The target was a DUF2922 domain-containing protein from Bacillales.

Target sequence: MAKTLELNFMTETGKVSRLAIDNPKEPIDQAVVKQSMEQIIASNAFHSPNGNYTAVESARVIERNVTDYEIV

Starting minibinder: SEEEEEELLELFAKFSDAQQEFLRRFISQIPKKFGSAKELKKAFRKLRKIVFPIMSDKDARKVVKFVKIFFRILLKQQ

Backbone model:
Amino acid sequence: MAKTLELNFMTETGKVSRLAIDNPKEPIDQAVVKQSMEQIIASNAFHSPNGNYTAVESARVIERNVTDYEIV
Amino acid sequence: SEEEEEELLELFAKFSDAQQEFLRRFISQIPKKFGSAKELKKAFRKLRKIVFPIMSDKDARKVVKFVKIFFRILLKQQ
Repeated sequence: MAKTLELNFMTETGKVSRLAIDNPKEPIDQAVVKQSMEQIIASNAFHSPNGNYTAVESARVIERNVTDYEIV
Repeated sequence: SEEEEEELLELFAKFSDAQQEFLRRFISQIPKKFGSAKELKKAFRKLRKIVFPIMSDKDARKVVKFVKIFFRILLKQQ
């Protein structure tokens, strides 16, 4: 099973910018995720197409499940 | 050196598209904002605090390795 953690940030322009983490560390803990997002903002080391990050907007986990069928 | 740059390119190619974008957003600002060995050390510690809690250990180690090589190249160019 493949999971993606999507991190959404508010930016200086007021638009939302997304950063994705493939195969996130499990268990996924909301408080830990928020803390890492806050560290990304506070580091001032990241840039997005819409400018610097200003605040946490949201986070979500997307799980992709694939079932392969043999067709004869 | 060319060898280090080649190693960096090989590592980068092994990342997923999402991981490449994460790295691109981080490394694009480093030459502009972090000009000394001391500042790079601080940025590296911040990166570790960000990635190890939310990335798998395997992926976090790959990211850290890539950034370490990138910083080594930057310091040699000074």

All structures and binding effects here were computed, and would need experiments to confirm them.

## Mutant 1

F26→M + I54→W + D59→Y made a far poorer predicted binder, so the starting sequence remained the working design. Binder F26, in helix 2, had rested against target A45 and F46. Loop residue I54 had fitted against target I21, V33 and S36, while D59 in helix 4 hardly reached the target. The mutant could not be placed reliably. A bulky tryptophan may have crowded the loop's site, but that edit was not tested alone.

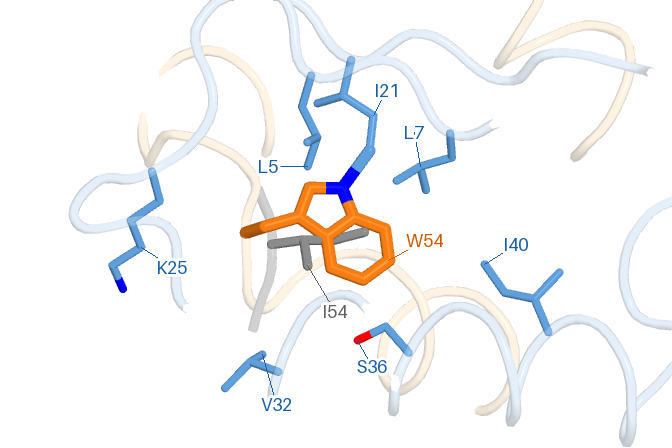
I54→W is shown with target I21, K25 and S36, with the old side chain gray, the new one orange and target residues blue. Each close-up shows one of several predicted models, with close polar atoms joined by dashes; only those that persist from model to model count as bonds in the text.

## Mutant 2

With R25→K + K33→R + D57→F, computed binding stayed about level, and the edits were dropped. In helix 2, lysine 25 kept the hydrogen bonds to the target backbone at R18 and H47 but lost arginine's bonds to S17 and Y53. Binder R33 still bonded to target N44 and added N52, while F57 in helix 4 gave up a salt bridge to target K25. Gains and losses may have offset each other.

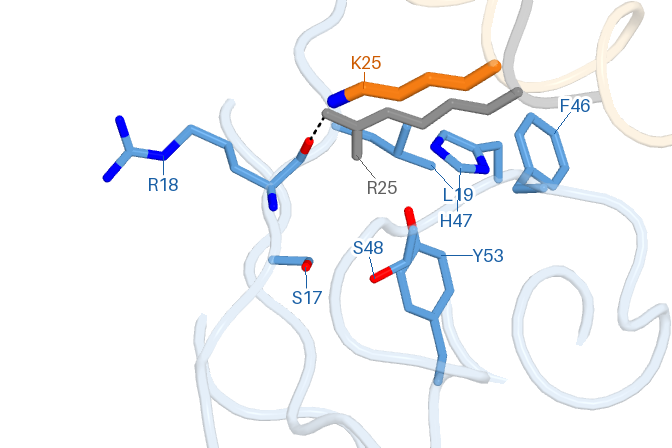
R25→K is shown with target S17, R18, H47 and Y53.

## Mutant 3

M55→F, in the binder loop after helix 3, made little difference to predicted binding and was not retained. Phenylalanine lay against target I21 just as methionine had, suggesting that either hydrophobic side chain could cover it. Elsewhere, binder F22 lost touch with target I21, and binder Q29 with target A45.

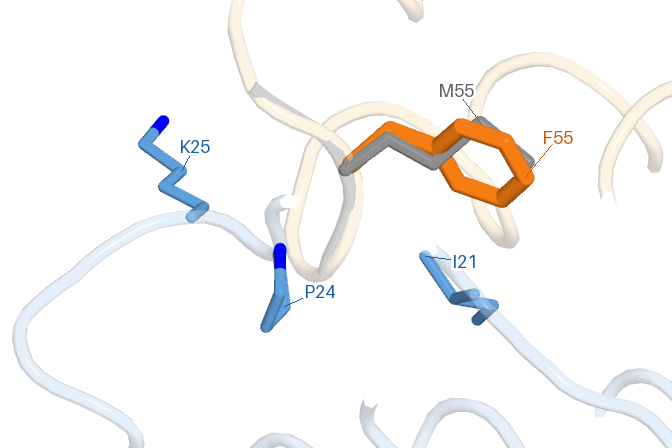
M55→F appears beside target I21, P24 and K25.

## Mutant 4

K46→L in helix 3 left computed binding essentially unchanged, and the working design kept its lysine. That long side chain had leaned on target S43, which leucine only grazed, while binder K49 picked up a contact with target Q39. Extra hydrophobicity seemed to offer little beside these polar residues.

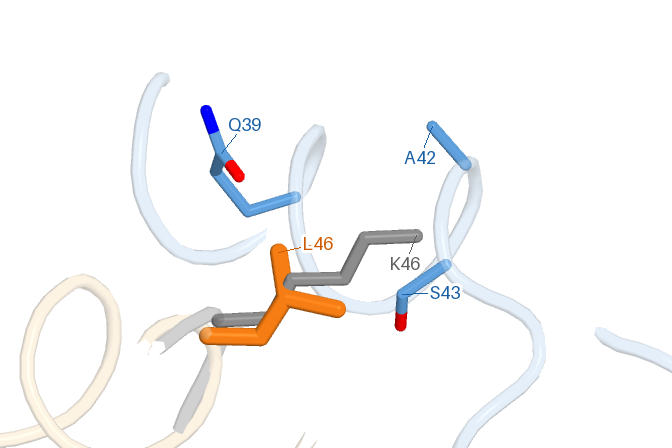
K46→L is drawn with target Q39, A42 and S43.

## Mutant 5

F22→R in helix 2 sent computed binding sharply down and was discarded. The phenylalanine ring had covered a hydrophobic patch formed by target L19, I21 and F46. With arginine, no dependable arrangement of the complex emerged. The likely cost was twofold: losing the ring's nonpolar packing and pushing a charge against side chains that could not compensate for it.

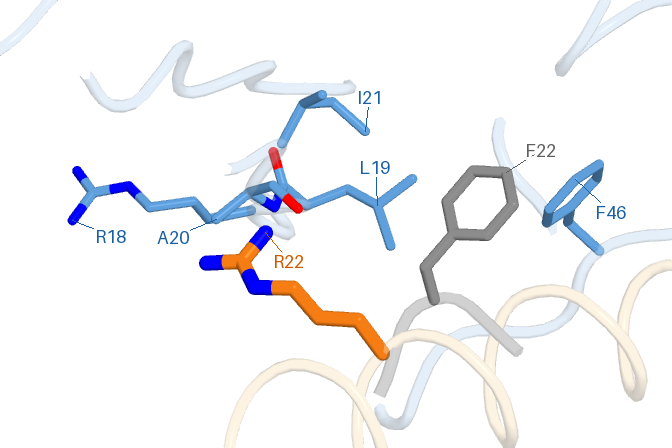
F22→R, laid onto the earlier design's pose, is shown with target L19, I21 and F46.

## Mutant 6

S28→I in helix 2 gave a better predicted binder, which became the working design. Serine had scarcely reached target H47, whereas the larger isoleucine settled against it. Binder Q29 also gained hydrogen bonds to the side chain and backbone of target N44, and binder F34 came into contact with N44 too. A nonpolar surface against the histidine may have helped seat the helix along this target loop.

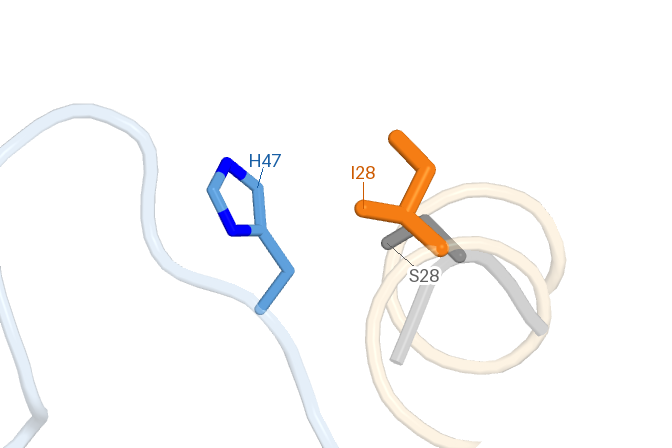
S28→I appears next to target H47.

## Mutant 7

After F26→M alone, predicted binding was much the same, and F26 stayed. Methionine kept helix 2 in contact with target F46, though no longer touching A45, so a flexible hydrophobic chain apparently sufficed. This suggested that the collapse of mutant 1 came from its other edits, although the working design had since changed.

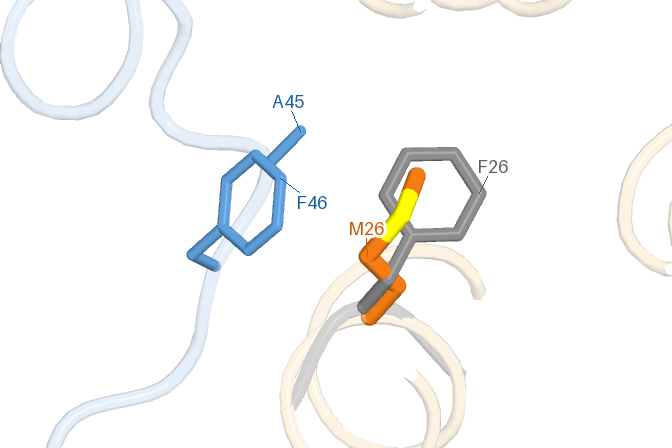
F26→M is shown with target A45 and F46.

## Mutant 8

R25→N + F34→R + S56→T lowered computed binding and was set aside. The short asparagine preserved the backbone bond to target H47 but lost the hydrogen bonds to S17, R18 and Y53. In the loop after helix 2, binder R34 made no lasting contact where phenylalanine had covered target N44 and A45. Loop position 56 remained peripheral. Either of the first two edits could have explained the decline.

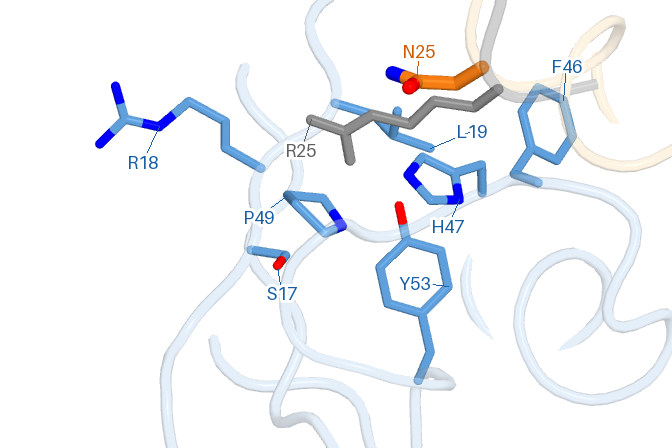
R25→N is drawn among target S17, R18, H47 and Y53.

## Mutant 9

The single edit F34→L produced a poorer predicted binder, so phenylalanine was kept. Leucine failed to hold the ring's contacts with target N44 and A45. Binder K33 gained a hydrogen bond to N44 while binder Q29 lost one. Hydrophobicity alone seemed insufficient at this loop position, which probably needed the reach and flat face of a ring.

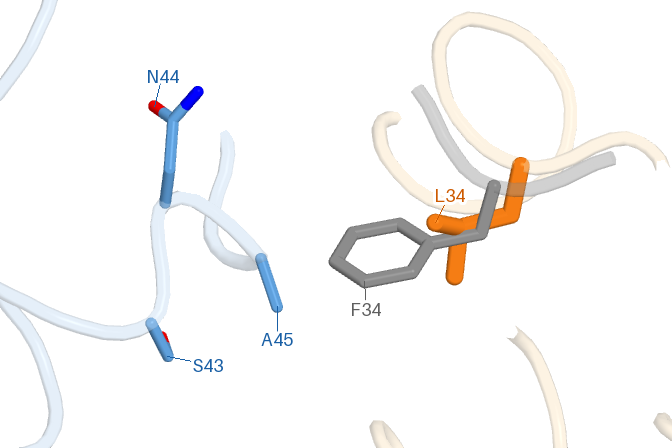
F34→L appears with target S43, N44 and A45.

## Mutant 10

With M55→E, computed binding fell steeply, and the edit was rejected. Glutamate still lay against target I21, so the loop's contact survived but its chemistry changed. A carboxylate beside that hydrophobic residue probably paid a price for shedding water. Contacts also disappeared between binder F34 and target N44, and between binder I50 and target F46.

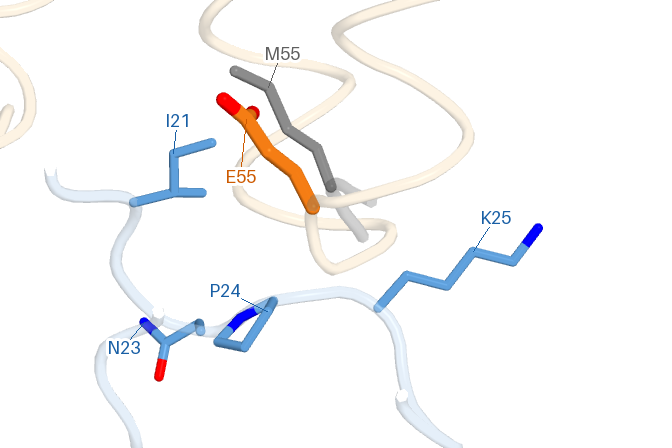
M55→E is shown with target I21, N23, P24 and K25.

## Mutant 11

F26→H + K49→E + D57→T was a much poorer predicted binder and went no further. The edits put a more polar ring where F26 had met target A45 and F46, reversed a charge at the interface edge in helix 3, and removed the salt bridge partner of target K25. The modelled complex was too uncertain to reveal new contacts or single out a cause.

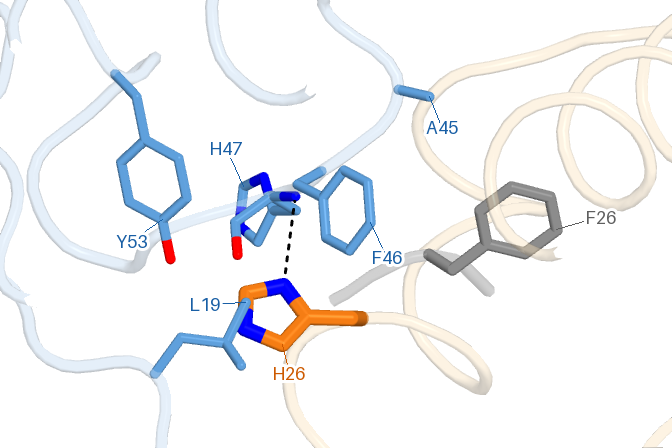
F26→H is drawn with target L19, A45 and F46.

## Mutant 12

D57→N in helix 4 had no appreciable effect on computed binding, and aspartate remained. The neutral amide replaced the salt bridge to target K25 with a hydrogen bond. Together with mutant 2, this suggested that the charge pair contributed little, as is common for salt bridges exposed to water.

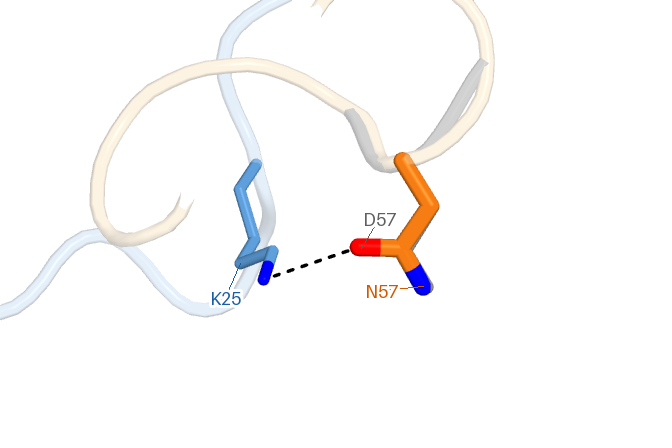
D57→N appears beside target K25.

## Mutant 13

With A18→N + I30→V + M55→F, computed binding went up, and all three edits entered the working design. In helix 2, N18 kept alanine's contact with target A20 and reached D22, forming a hydrogen bond. Binder S16 and Q19 also gained contacts with that aspartate. The smaller V30 drew back from target A45, and F55 still covered target I21. Since M55→F had been neutral earlier, the polar network around D22 was a plausible explanation, but no mutant isolated it.

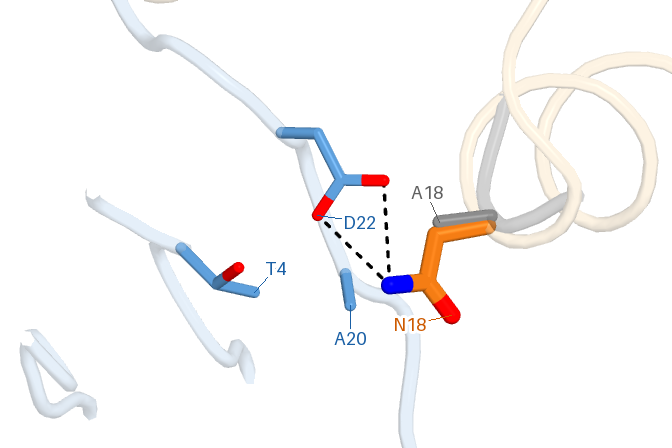
A18→N is shown with target T4, A20 and D22.

## Mutant 14

F34→Y was neither a better nor a poorer predicted binder and was not adopted. Tyrosine stayed against target A45 and traded packing with N44 for a hydrogen bond to the backbone of S43. Set beside the leucine result, this supported a preference for an aromatic ring in this binder loop, with no evident benefit from the hydroxyl.

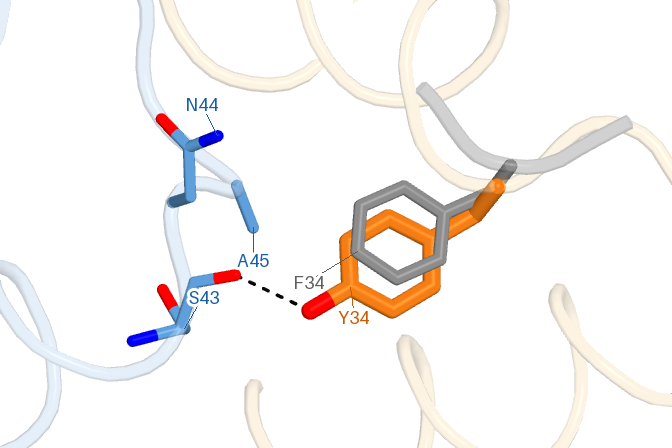
F34→Y is drawn with target S43, N44 and A45.

## Mutant 15

F34→G + K49→R + I54→L brought computed binding down, leaving the working design as it was. Glycine had no side chain to lay over target N44 and A45. Binder L54 held on to target I21, V33 and S36 but lost L5, and R49 stayed marginal. New hydrogen bonds from binder K32 and K33 did not make up the difference. Losing the ring fitted the earlier pattern, though L54 may have contributed.

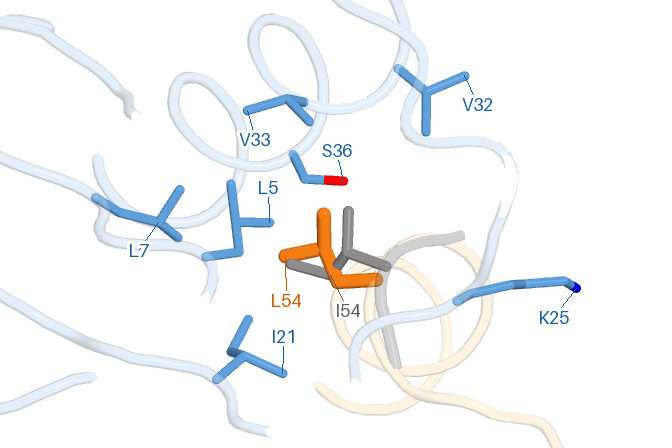
I54→L appears among target L5, I21, V33 and S36.

## Mutant 16

F26→Y + I50→Q + F52→Y yielded a poorer predicted binder and was abandoned. Binder Y26 preserved the contacts with target A45 and F46. In helix 3, Q50 gained hydrogen bonds to target Q39 and S43 but lost the contact with F46 and the bond to S36, while Y52 lost its backbone bond to target K25. New polar bonds apparently could not replace the original hydrophobic fit, although the edits were not separated.

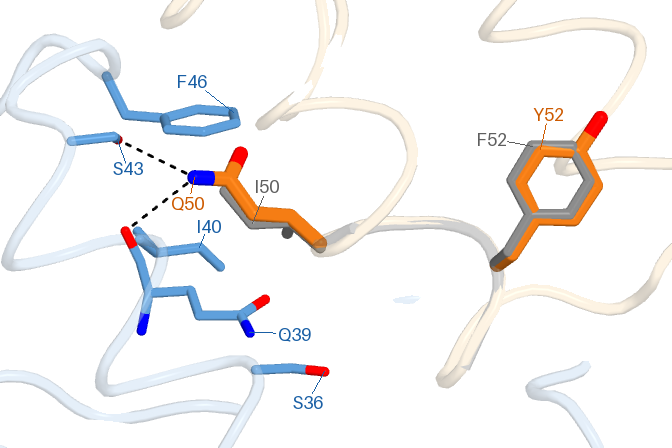
I50→Q + F52→Y is shown with target S36, Q39, I40, S43 and F46.

## Mutant 17

Under P53→S + I54→V + S56→D, computed binding held roughly steady, and these loop edits were left out. Binder S53 formed a hydrogen bond to target S36, and D56 made a backbone bond with target N23. The smaller V54 retained target I21 and the backbone bond to K25 but lost L5, V33 and S36. The added bonds may have balanced the reduced packing.

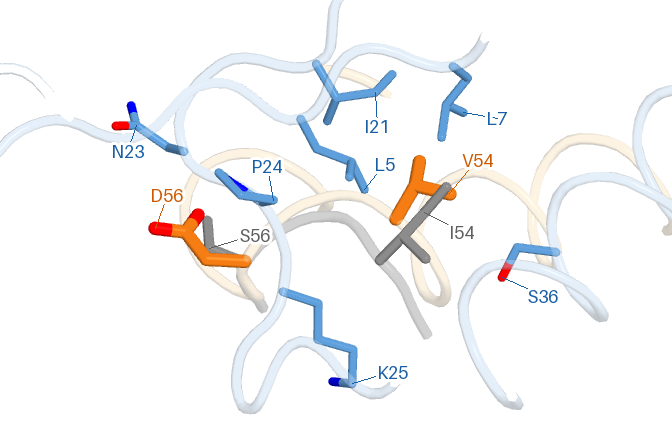
I54→V + S56→D is drawn with target L5, I21, N23, K25 and S36.

## What the predictions favored

The best design overall was mutant 13, a far better predicted binder than the start, with a confidently modelled interface. It carried A18→N + S28→I + I30→V + M55→F.

Final sequence: SEEEEEELLELFAKFSDNQQEFLRRFIIQVPKKFGSAKELKKAFRKLRKIVFPIFSDKDARKVVKFVKIFFRILLKQQ

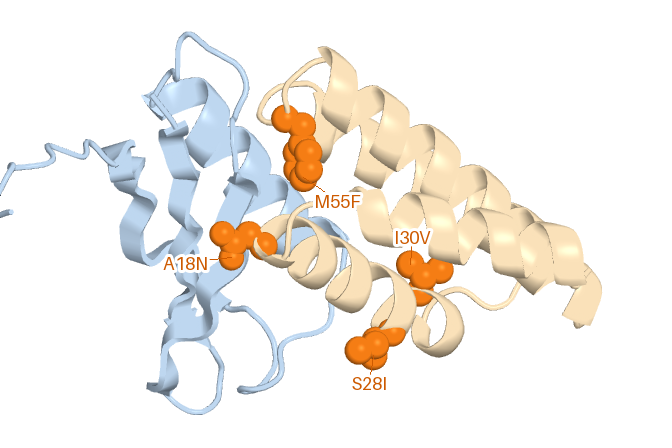
The whole final complex is shown with the target pale blue, the binder pale orange and side chains that differ from the start as orange spheres.

The predictions favored a hydrophobic center. Binder F22, F26 and I50 gathered around target F46, while I54 and F55 covered target I21. Methionine served about as well as phenylalanine at binder positions 26 and 55. Along the target loop from N44 to H47, the preference was for isoleucine over serine at binder position 28 and for an aromatic ring at 34.

Polar contacts surrounded that center: binder R25 reached target S17, R18 and Y53, binder Q29 bonded to target N44, and binder S16, N18 and Q19 met target D22. The charges at binder positions 46 and 57 appeared dispensable.

The clearest things to avoid were arginine at binder position 22 and glutamate at 55, both charges against hydrophobic surface, and loss of the ring at 34. Tryptophan at 54, histidine at 26, asparagine at 25 and glutamine at 50 were also suspect, but their poorer predicted binding was seen only in combination with other edits.